User: The target is a SinR family protein from Actinomycetes, possibly just one domain of it: MTAYLVSYDLKAPGKNYDSLIKYLKSHTNWWHHLGSTWVIVTNLSATQLRDGIAEHADDNDKFLVVKSGGIGAWSGFSTEGSEWLRKQL
The starting antibody Fv: VH: QVHLVQSGSELKKPGASVKVSCKASGYTLTDLTIKWVRQAPGQGLEWMGWIDAKEGKLAYAQGFTGRFVFSLDTSVDTAFLEISSLKTEDTGIYYCATELYIGLNRDRRIPGGVGVWGRGTLVTVSS VL: QSVLTQPPSASGTPGQSVNISCSGSSSDFDIGPVYWYQQLPGTAPKLLIYRNNKRPSGVPDRFSGSKSDTSASLAISGLRSEDEADYYCATLISNNYAMLFGGGTKLTVL

Predicted complex (target, then binder):
Amino acid sequence: MTAYLVSYDLKAPGKNYDSLIKYLKSHTNWWHHLGSTWVIVTNLSATQLRDGIAEHADDNDKFLVVKSGGIGAWSGFSTEGSEWLRKQL
Amino acid sequence: QVHLVQSGSELKKPGASVKVSCKASGYTLTDLTIKWVRQAPGQGLEWMGWIDAKEGKLAYAQGFTGRFVFSLDTSVDTAFLEISSLKTEDTGIYYCATELYIGLNRDRRIPGGVGVWGRGTLVTVSS
Amino acid sequence: QSVLTQPPSASGTPGQSVNISCSGSSSDFDIGPVYWYQQLPGTAPKLLIYRNNKRPSGVPDRFSGSKSDTSASLAISGLRSEDEADYYCATLISNNYAMLFGGGTKLTVL
């Protein structure tokens, strides 16, 4: 299992949004406490997670998948959101 | 612009081994996920699994976790499928496949799935 | 392992239209994108439709795809003799990145 940071910029918000959200939530373990940024824990590679996201996006949408290095810093999240990051990054 | 060039047909006896090659051109293998699909004679398409060079990850579909081995040699942009202890049931066409790229900048692509197929390698296993 | 269900055969005459159905019974099909592949005799499959209804460059617009919750359809209008092929639907199983293929439909153009 690998944790990935996922971020996107949708040119036409709402167009494919519901199917993208359903896809990201279909992974066993996920974190979404920012607008367009998630952390996804999966057996997939970054390439395959990118490909899966792309199935639910338009050709002009932008997205980025980056493998967690295990170290992060954050502010402003709930206790539950913070504990999740501490455990899963 | 991605092309997958597969090795030629193989005729083998039961119990032998075979190694099928799939050379990527027009793009570096390290940026691709290579997928393997089997088609038995007169039958449909059967997913075998995938291998990814960037992170060294792979997965085999159910039924392909034993005698089937995916590997890569990134120095020659070539993926391999090795089948050991061949059985007559292994007779079929073995395709390698990868994602399709489109767009002016070549950083745009058809999302996900299988877009580009090699021509297939026929493996015949008979006594 | 779930298999997508397609009719084993379909037929039409030149100039007519035909639909090829594809159905699934799993939750993966409900949210998964549908792909269609054309396999001409003796050749490798070729991507025809991706993400339910999109055509890659070089695929004529007489090929179209659609999807509902539990079924998908490939429509071919203006049938030509060169459309005689096997057609496969497929879906991406999201949690292990595997393609689930339909059994295929042999299209005959009479």
């Amino acid at each position: 299992m690998t944790a990935y940071l996922v971020s996107y910029d949708l040119k036409a918000p709402g167009k494919n949004y519901d199917s993208l959200i359903k896809y990201l939530k279909s992974h066993t373990n996920w974190w979404h406490h920012l607008g367009s940024t998630w952390v996804i824990v999966t057996n997939l590679s970054a390439t395959q997670l990118r490909d899966g996201i792309a199935e639910h996006a338009d050709d002009n949408d932008k997205f980025l998948v980056v493998k967690s290095g295990g170290i992060g810093a954050w502010s402003g999240f709930s206790t539950e959101g913070s504990e999740w990051l501490r455990k899963q990054l | 612009q991605v092309h997958l060039v597969q090795s030629g047909s193989e005729l083998k006896k039961p119990g032998a081994s075979v190694k099928v090659s799939c050379k990527a051109s027009g793009y570096t293998l390290t940026d691709l996920t290579i997928k393997w699909v089997r088609q038995a004679p007169g039958q449909g398409l059967e997913w075998m699994g995938w291998i990814d060079a960037k992170e060294g990850k792979l997965a085999y579909a159910q039924g392909f976790t034993g005698r089937f081995v995916f590997s890569l040699d990134t120095s020659v942009d070539t993926a391999f499928l090795e089948i050991s202890s061949l059985k007559t049931e292994d007779t079929g066409i073995y395709y390698c496949a990868t994602e399709l790229y489109i767009g002016l900048n070549r950083d745009r692509r058809i999302p996900g799935g299988v877009g580009v197929w090699g021509r297939g390698t026929l493996v015949t296993v008979s006594s | 392992q779930s298999v997508l269900t397609q009719p084993p055969s379909a037929s039409g005459t030149p100039g007519q239209s035909v639909n090829i159905s594809c159905s699934g019974s799993s939750s993966d099909f409900d949210i998964g994108p549908v792909y269609w592949y054309q396999q001409l005799p003796g050749t490798a499959p070729k991507l025809l439709i991706y993400r339910n209804n999109k055509r890659p460059s070089g695929v004529p617009d007489r090929f179209s795809g659609s999807k509902s919750d539990t079924s998908a359809s490939l429509a071919i209008s203006g049938l030509r003799s060169e459309d005689e092929a096997d057609y496969y639907c497929a879906t991406l199983i999201s949690n292990n990145y595997a393609m689930l293929f339909g059994g295929g439909t042999k299209l005959t153009v009479l």
How does it sit?

Reply: All structures and binding outcomes here come from computation, and none from an assay. H: and L: mark the antibody's heavy and light chains, each numbered sequentially, and unprefixed residues belong to the target.

CDR-H2 lies against Thr2, Tyr4, the Leu44–Ala46 stretch and Gln48. CDR-H3 faces the helix carrying Arg50, Asp51 and Glu55. The light chain shares that helix and reaches Lys22, Tyr23 and Asp59. This design is our baseline until a mutant outranks it.

User: H:Trp50 rests on Gln48, and L:Tyr35 hydrogen-bonds to Glu55. Is H:Trp50→Thr + L:Tyr35→His a stronger binder, a weaker one, or no change?

Reply: A weaker binder, by prediction. No reliable pose emerges, so the new contacts are unknown. Both side chains shrink and may fall short of their partners, but either could be responsible.

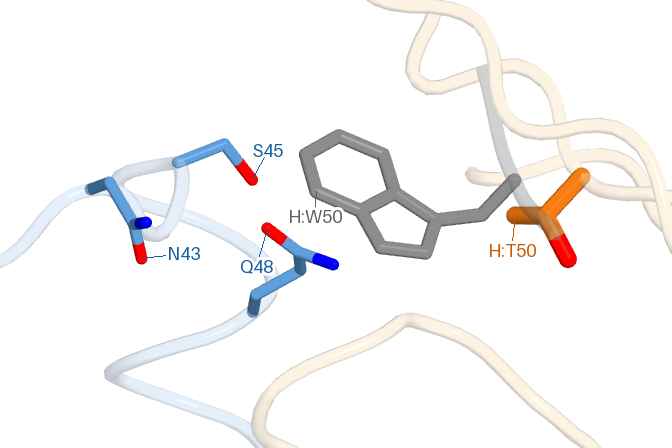
H:Trp50→Thr near Asn43, Ser45 and Gln48, with the old side chain gray, the new one orange and target residues blue. Throughout, dashed lines are the polar contacts of just the one model drawn; only those that persist from model to model count as bonds in the text.

User: H:Lys54 only grazes Thr47, and L:Ser94 lies against Tyr23. Does H:Lys54→Glu + L:Ser94→Tyr make the antibody stickier?

Reply: Yes, it is predicted to be stickier, and becomes the baseline. H:Glu54 settles against Ser45 and Ala46 and hydrogen-bonds to the Ala46 backbone. That is the start of a helix, where free backbone NH groups often welcome a carboxylate. L:Tyr94 spans Tyr23 and Glu55, while H:Glu55 trades Tyr4 for a salt bridge with Lys67. Either substitution could supply the gain.

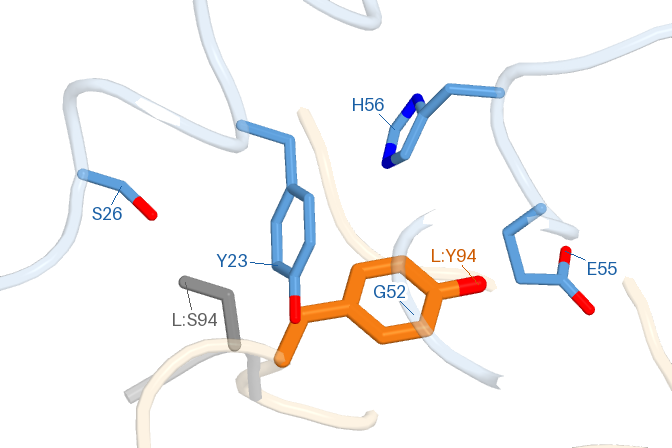
L:Ser94→Tyr among Tyr23, Glu55 and His56.

User: H:Arg109 forms a salt bridge with Asp51 but sits near the like-charged Arg50. L:Tyr97 contacts Leu44 and Gln48 and hydrogen-bonds to the Gly52 backbone. H:Arg109→Tyr + L:Tyr97→Asp: good idea or bad?

Reply: Bad; predicted binding drops sharply, with no dependable pose. Removing a positive charge and adding a negative one near Asp51 may be repulsive, and aspartate is a poor partner for Leu44.

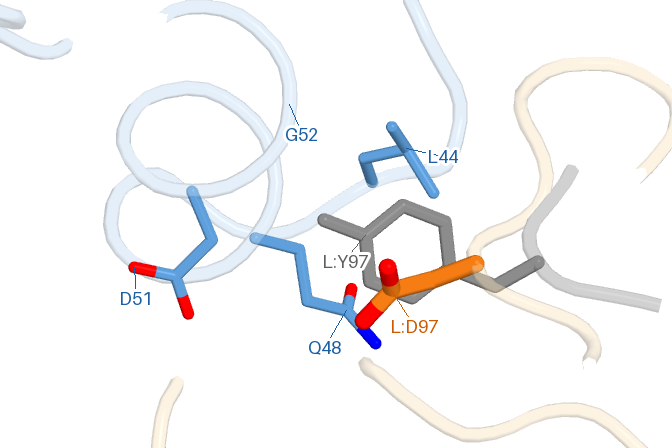
L:Tyr97→Asp beside Leu44, Gln48, Asp51 and Gly52.

User: What does L:Tyr97→Gln do alone, at that same spot by Leu44, Gln48 and Gly52?

Reply: It weakens predicted binding. Glutamine still touches Leu44 and Gln48 but loses the Gly52 hydrogen bond. A flexible amide probably fills the space less well than a ring.

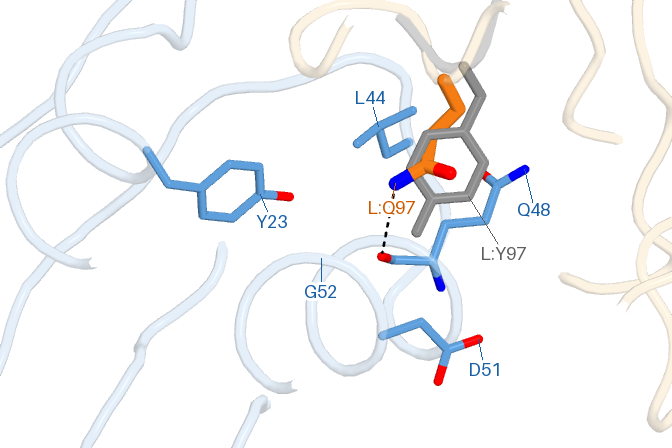
L:Tyr97→Gln with Leu44, Gln48 and Gly52 nearby.

User: H:Thr33 just brushes Gln48, and H:Glu54 holds Ser45 and Ala46. Sort H:Thr33→Gly + H:Glu54→Asp: stronger, weaker or unchanged?

Reply: Much weaker in the prediction, and the pose is uncertain. Aspartate may be too short to reach the Ala46 backbone, or glycine may loosen CDR-H1. The pair doesn't tell us which.

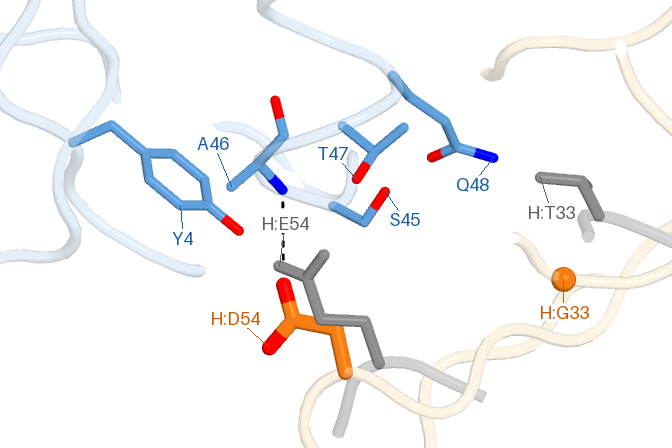
H:Thr33→Gly + H:Glu54→Asp near Ser45, Ala46 and Gln48.

User: H:Gly112 has no lasting contact with the target. Does H:Gly112→Arg make it stickier?

Reply: Yes, stickier as modelled, and this is the new baseline. The arginine forms a salt bridge with Asp59. H:Tyr101 gains a hydrogen bond to Asp51, while H:Arg109 loses its bridge there. A long, positive side chain seems to suit this acidic edge.

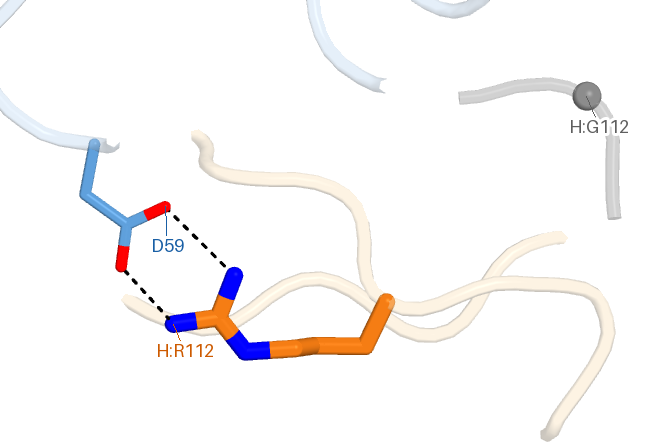
H:Gly112→Arg beside Asp59, with the old binder overlaid on the new pose.

User: Its neighbour H:Gly113 lightly touches Glu55. Is H:Gly113→Arg a good idea or a bad one?

Reply: Bad; expected binding drops. The arginine forms a salt bridge with Glu55, L:Tyr94 gains His56, and some like-charge pairings disappear, so the contacts don't explain the loss. The loop may need glycine's flexibility here.

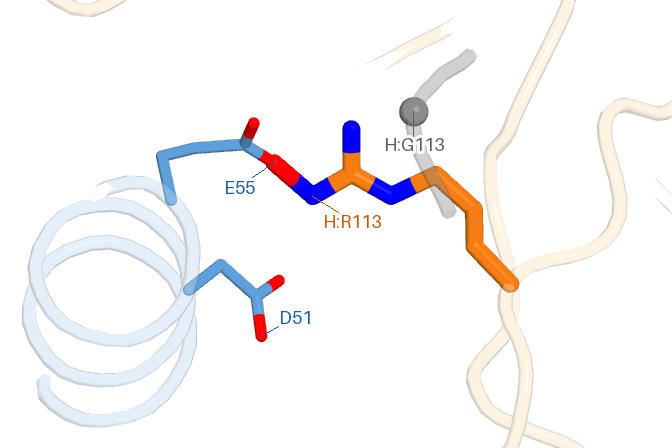
H:Gly113→Arg near Asp51 and Glu55, with the old binder overlaid on the new pose.

User: L:Tyr35 hydrogen-bonds to Glu55, and L:Asn96 skims Tyr23, Leu44, Asp51 and Gly52. What does L:Tyr35→Phe + L:Asn96→Ala do?

Reply: It weakens computed binding. Phenylalanine has no steady target contact, and alanine only brushes Leu44. Both mutants that replace L:Tyr35 fare worse, which suggests its hydroxyl matters, though each carries another substitution.

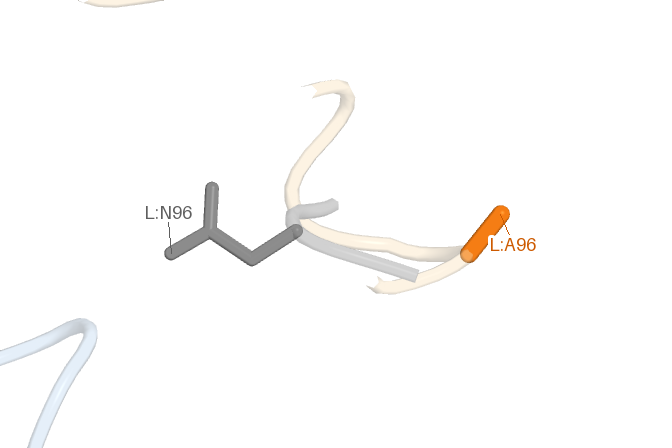
L:Asn96→Ala, with the old binder overlaid on the new pose and no target residue close enough to draw.

User: L:Asn95 hydrogen-bonds to Ser26 and lies against His27, while L:Tyr97 now rests on Leu44. Where does L:Asn95→Pro + L:Tyr97→His fall: stronger, weaker or unchanged?

Reply: A much stronger binder, by prediction, and it becomes the baseline. Proline gives up Ser26 but stays against His27. Histidine keeps Leu44, and both packs against and hydrogen-bonds to Tyr23. Elsewhere, L:Tyr94 bonds to His56, H:Glu54 bonds to Tyr4, and L:Ile31 reaches Ser19.

Proline may stiffen CDR-L3, and histidine offers the ring that aspartate and glutamine lack. Their shares of the gain can't be separated.

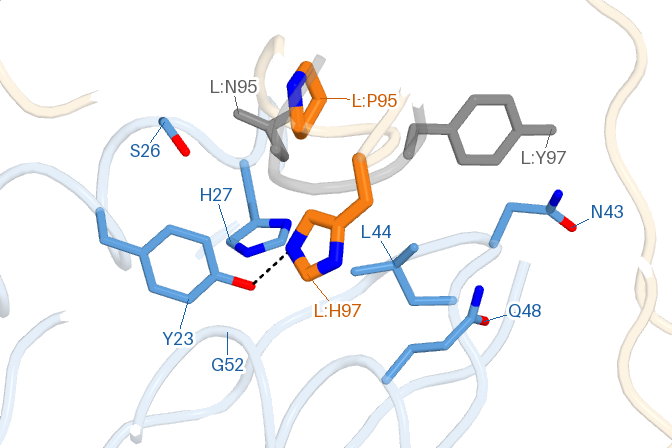
L:Asn95→Pro + L:Tyr97→His among Tyr23, Ser26, His27 and Leu44.

User: H:Lys57 hydrogen-bonds to Thr2 and the Asn43 backbone, lying along Asn43 to Ser45. H:Arg112 pairs with Asp59. Is H:Lys57→Ser + H:Arg112→Ser stickier?

Reply: No, it is predicted to be less sticky. H:Ser57 only grazes Asn43, Ser45 and Gln48, and H:Ser112 has no steady contact. Serine is probably too short at one or both sites.

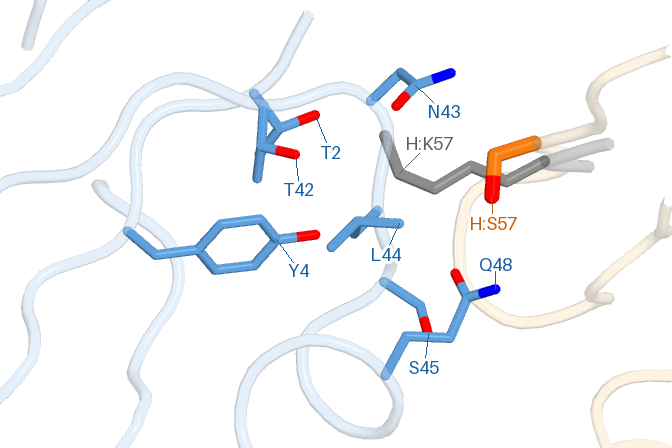
H:Lys57→Ser near Thr2, Asn43, Leu44 and Ser45.

User: And H:Arg112→Gly alone, replacing that partner of Asp59: good idea or bad?

Reply: Bad; modelled binding drops. The glycine backbone hydrogen-bonds to Glu55, but the Asp59 bridge goes, as does the hold of H:Tyr101 on Asp51. Arginine has now beaten glycine in two backgrounds.

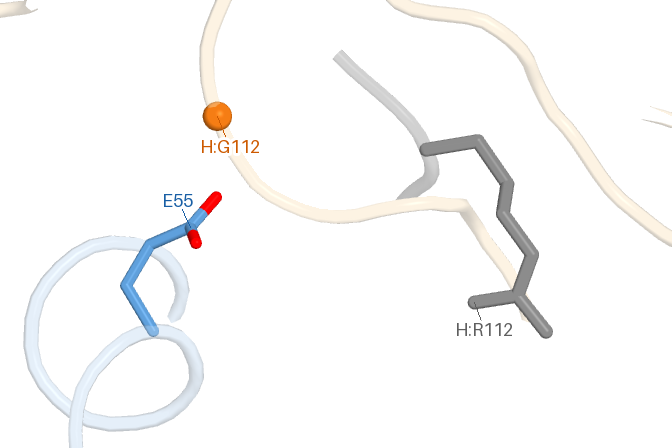
H:Arg112→Gly beside Glu55, with the old binder overlaid on the new pose.

User: H:Glu99 sits near the like-charged Asp51 and Glu55. L:Ile31 lies on Ser19, Lys22 and Tyr23. What does H:Glu99→Asn + L:Ile31→Tyr do?

Reply: Nothing notable; predicted binding holds steady, and the baseline stays. Asparagine replaces the like-charge pairing with a hydrogen bond to Asp51, and tyrosine adds Ser26 to the isoleucine's contacts. Both look helpful, so the contacts don't account for the flat result.

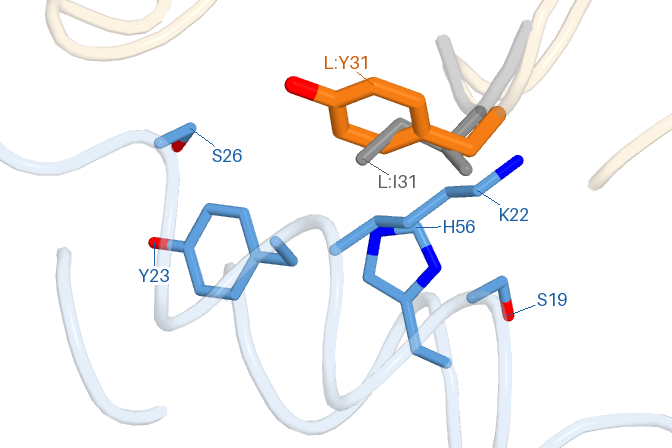
L:Ile31→Tyr against Ser19, Lys22, Tyr23 and Ser26.

User: H:Tyr101 rests on Asp51 and hydrogen-bonds to it and Arg50. L:Ile31 still covers Ser19, Lys22 and Tyr23. Sort H:Tyr101→Glu + L:Ile31→Leu: stronger, weaker or unchanged?

Reply: Far weaker, as computed. Glutamate makes no steady contact, leucine exchanges Tyr23 for His56, and the bridge from H:Arg112 to Asp59 is lost. Losing the tyrosine and putting an acid near Asp51 is the likelier cause, though leucine may contribute.

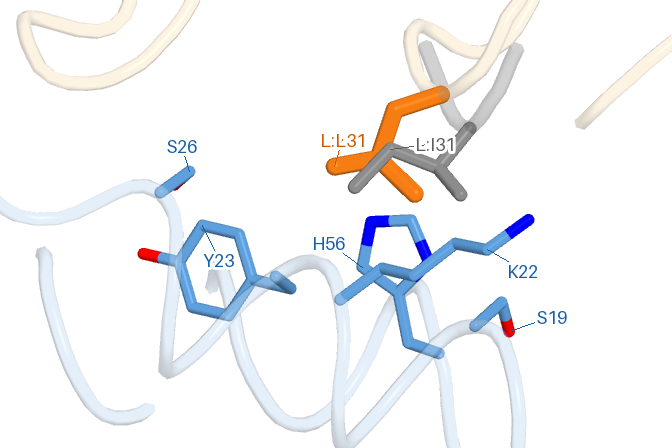
L:Ile31→Leu near Ser19, Lys22, Tyr23 and His56.

User: H:Glu55 hydrogen-bonds to Thr2 and forms a salt bridge with Lys67. Does H:Glu55→Asp make it stickier?

Reply: No, about equally sticky in the prediction, so the baseline stands. Aspartate loses Thr2 but keeps the Lys67 bridge, suggesting that charge counts for more than length here.

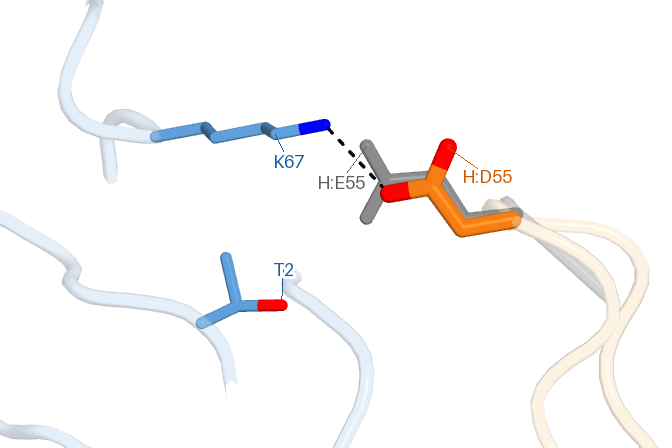
H:Glu55→Asp beside Thr2 and Lys67.

User: H:Tyr101 engages Arg50 and Asp51, and L:Asp30 pairs with Lys22. H:Tyr101→Asn + L:Asp30→Glu: good idea or bad?

Reply: Bad; expected binding drops. L:Glu30 keeps the Lys22 bridge, but H:Asn101 has no steady contact, and H:Arg112 again loses Asp59. Since a neutral replacement also falls short, the tyrosine's size and reach probably matter, perhaps by steadying CDR-H3. Neither replacement is tested alone.

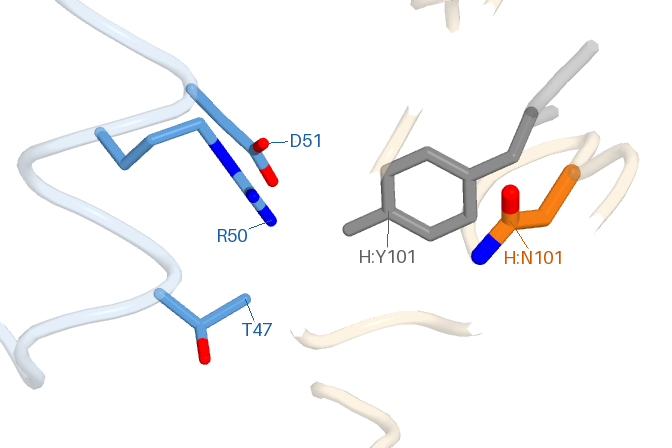
H:Tyr101→Asn near Thr47, Arg50 and Asp51.

User: Which design comes out best, and what does this target want?

Reply: The best carries H:Lys54→Glu + H:Gly112→Arg + L:Ser94→Tyr + L:Asn95→Pro + L:Tyr97→His. It is predicted to bind far better than the start, with a confidently modelled interface.

Its sequence: VH: QVHLVQSGSELKKPGASVKVSCKASGYTLTDLTIKWVRQAPGQGLEWMGWIDAEEGKLAYAQGFTGRFVFSLDTSVDTAFLEISSLKTEDTGIYYCATELYIGLNRDRRIPRGVGVWGRGTLVTVSS VL: QSVLTQPPSASGTPGQSVNISCSGSSSDFDIGPVYWYQQLPGTAPKLLIYRNNKRPSGVPDRFSGSKSDTSASLAISGLRSEDEADYYCATLIYPNHAMLFGGGTKLTVL

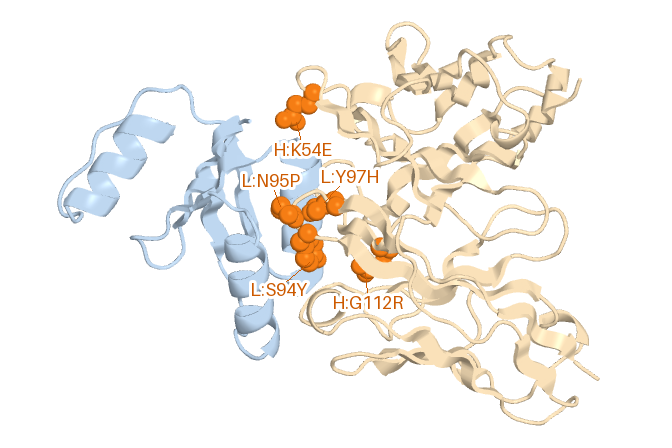
The whole final complex, with the target pale blue, the binder pale orange and side chains that differ from the start as orange spheres.

The predictions favor three contact regions. At the acidic patch from Asp51 to Asp59, they favor H:Arg112 facing Asp59, the best-isolated gain, with tyrosines at H:101 and L:35 bonding to Asp51 and Glu55. Around Tyr23, His27, Leu44 and His56, they favor rings: L:Tyr94, L:Pro95 and L:His97. In CDR-H2, they favor H:Glu54 at the Ala46 backbone, either acid at H:55 for Lys67, the long H:Lys57 reaching Thr2 and Asn43, and H:Trp50 over Leu44 and Gln48. Much of this rests on paired substitutions.

They disfavor shortening those long contacting side chains, putting acids at H:101 or L:97, and replacing the ring at L:97 with glutamine. They also disfavor arginine at H:113, even though it makes a salt bridge: positive charge appears to help only where the loop can accommodate it.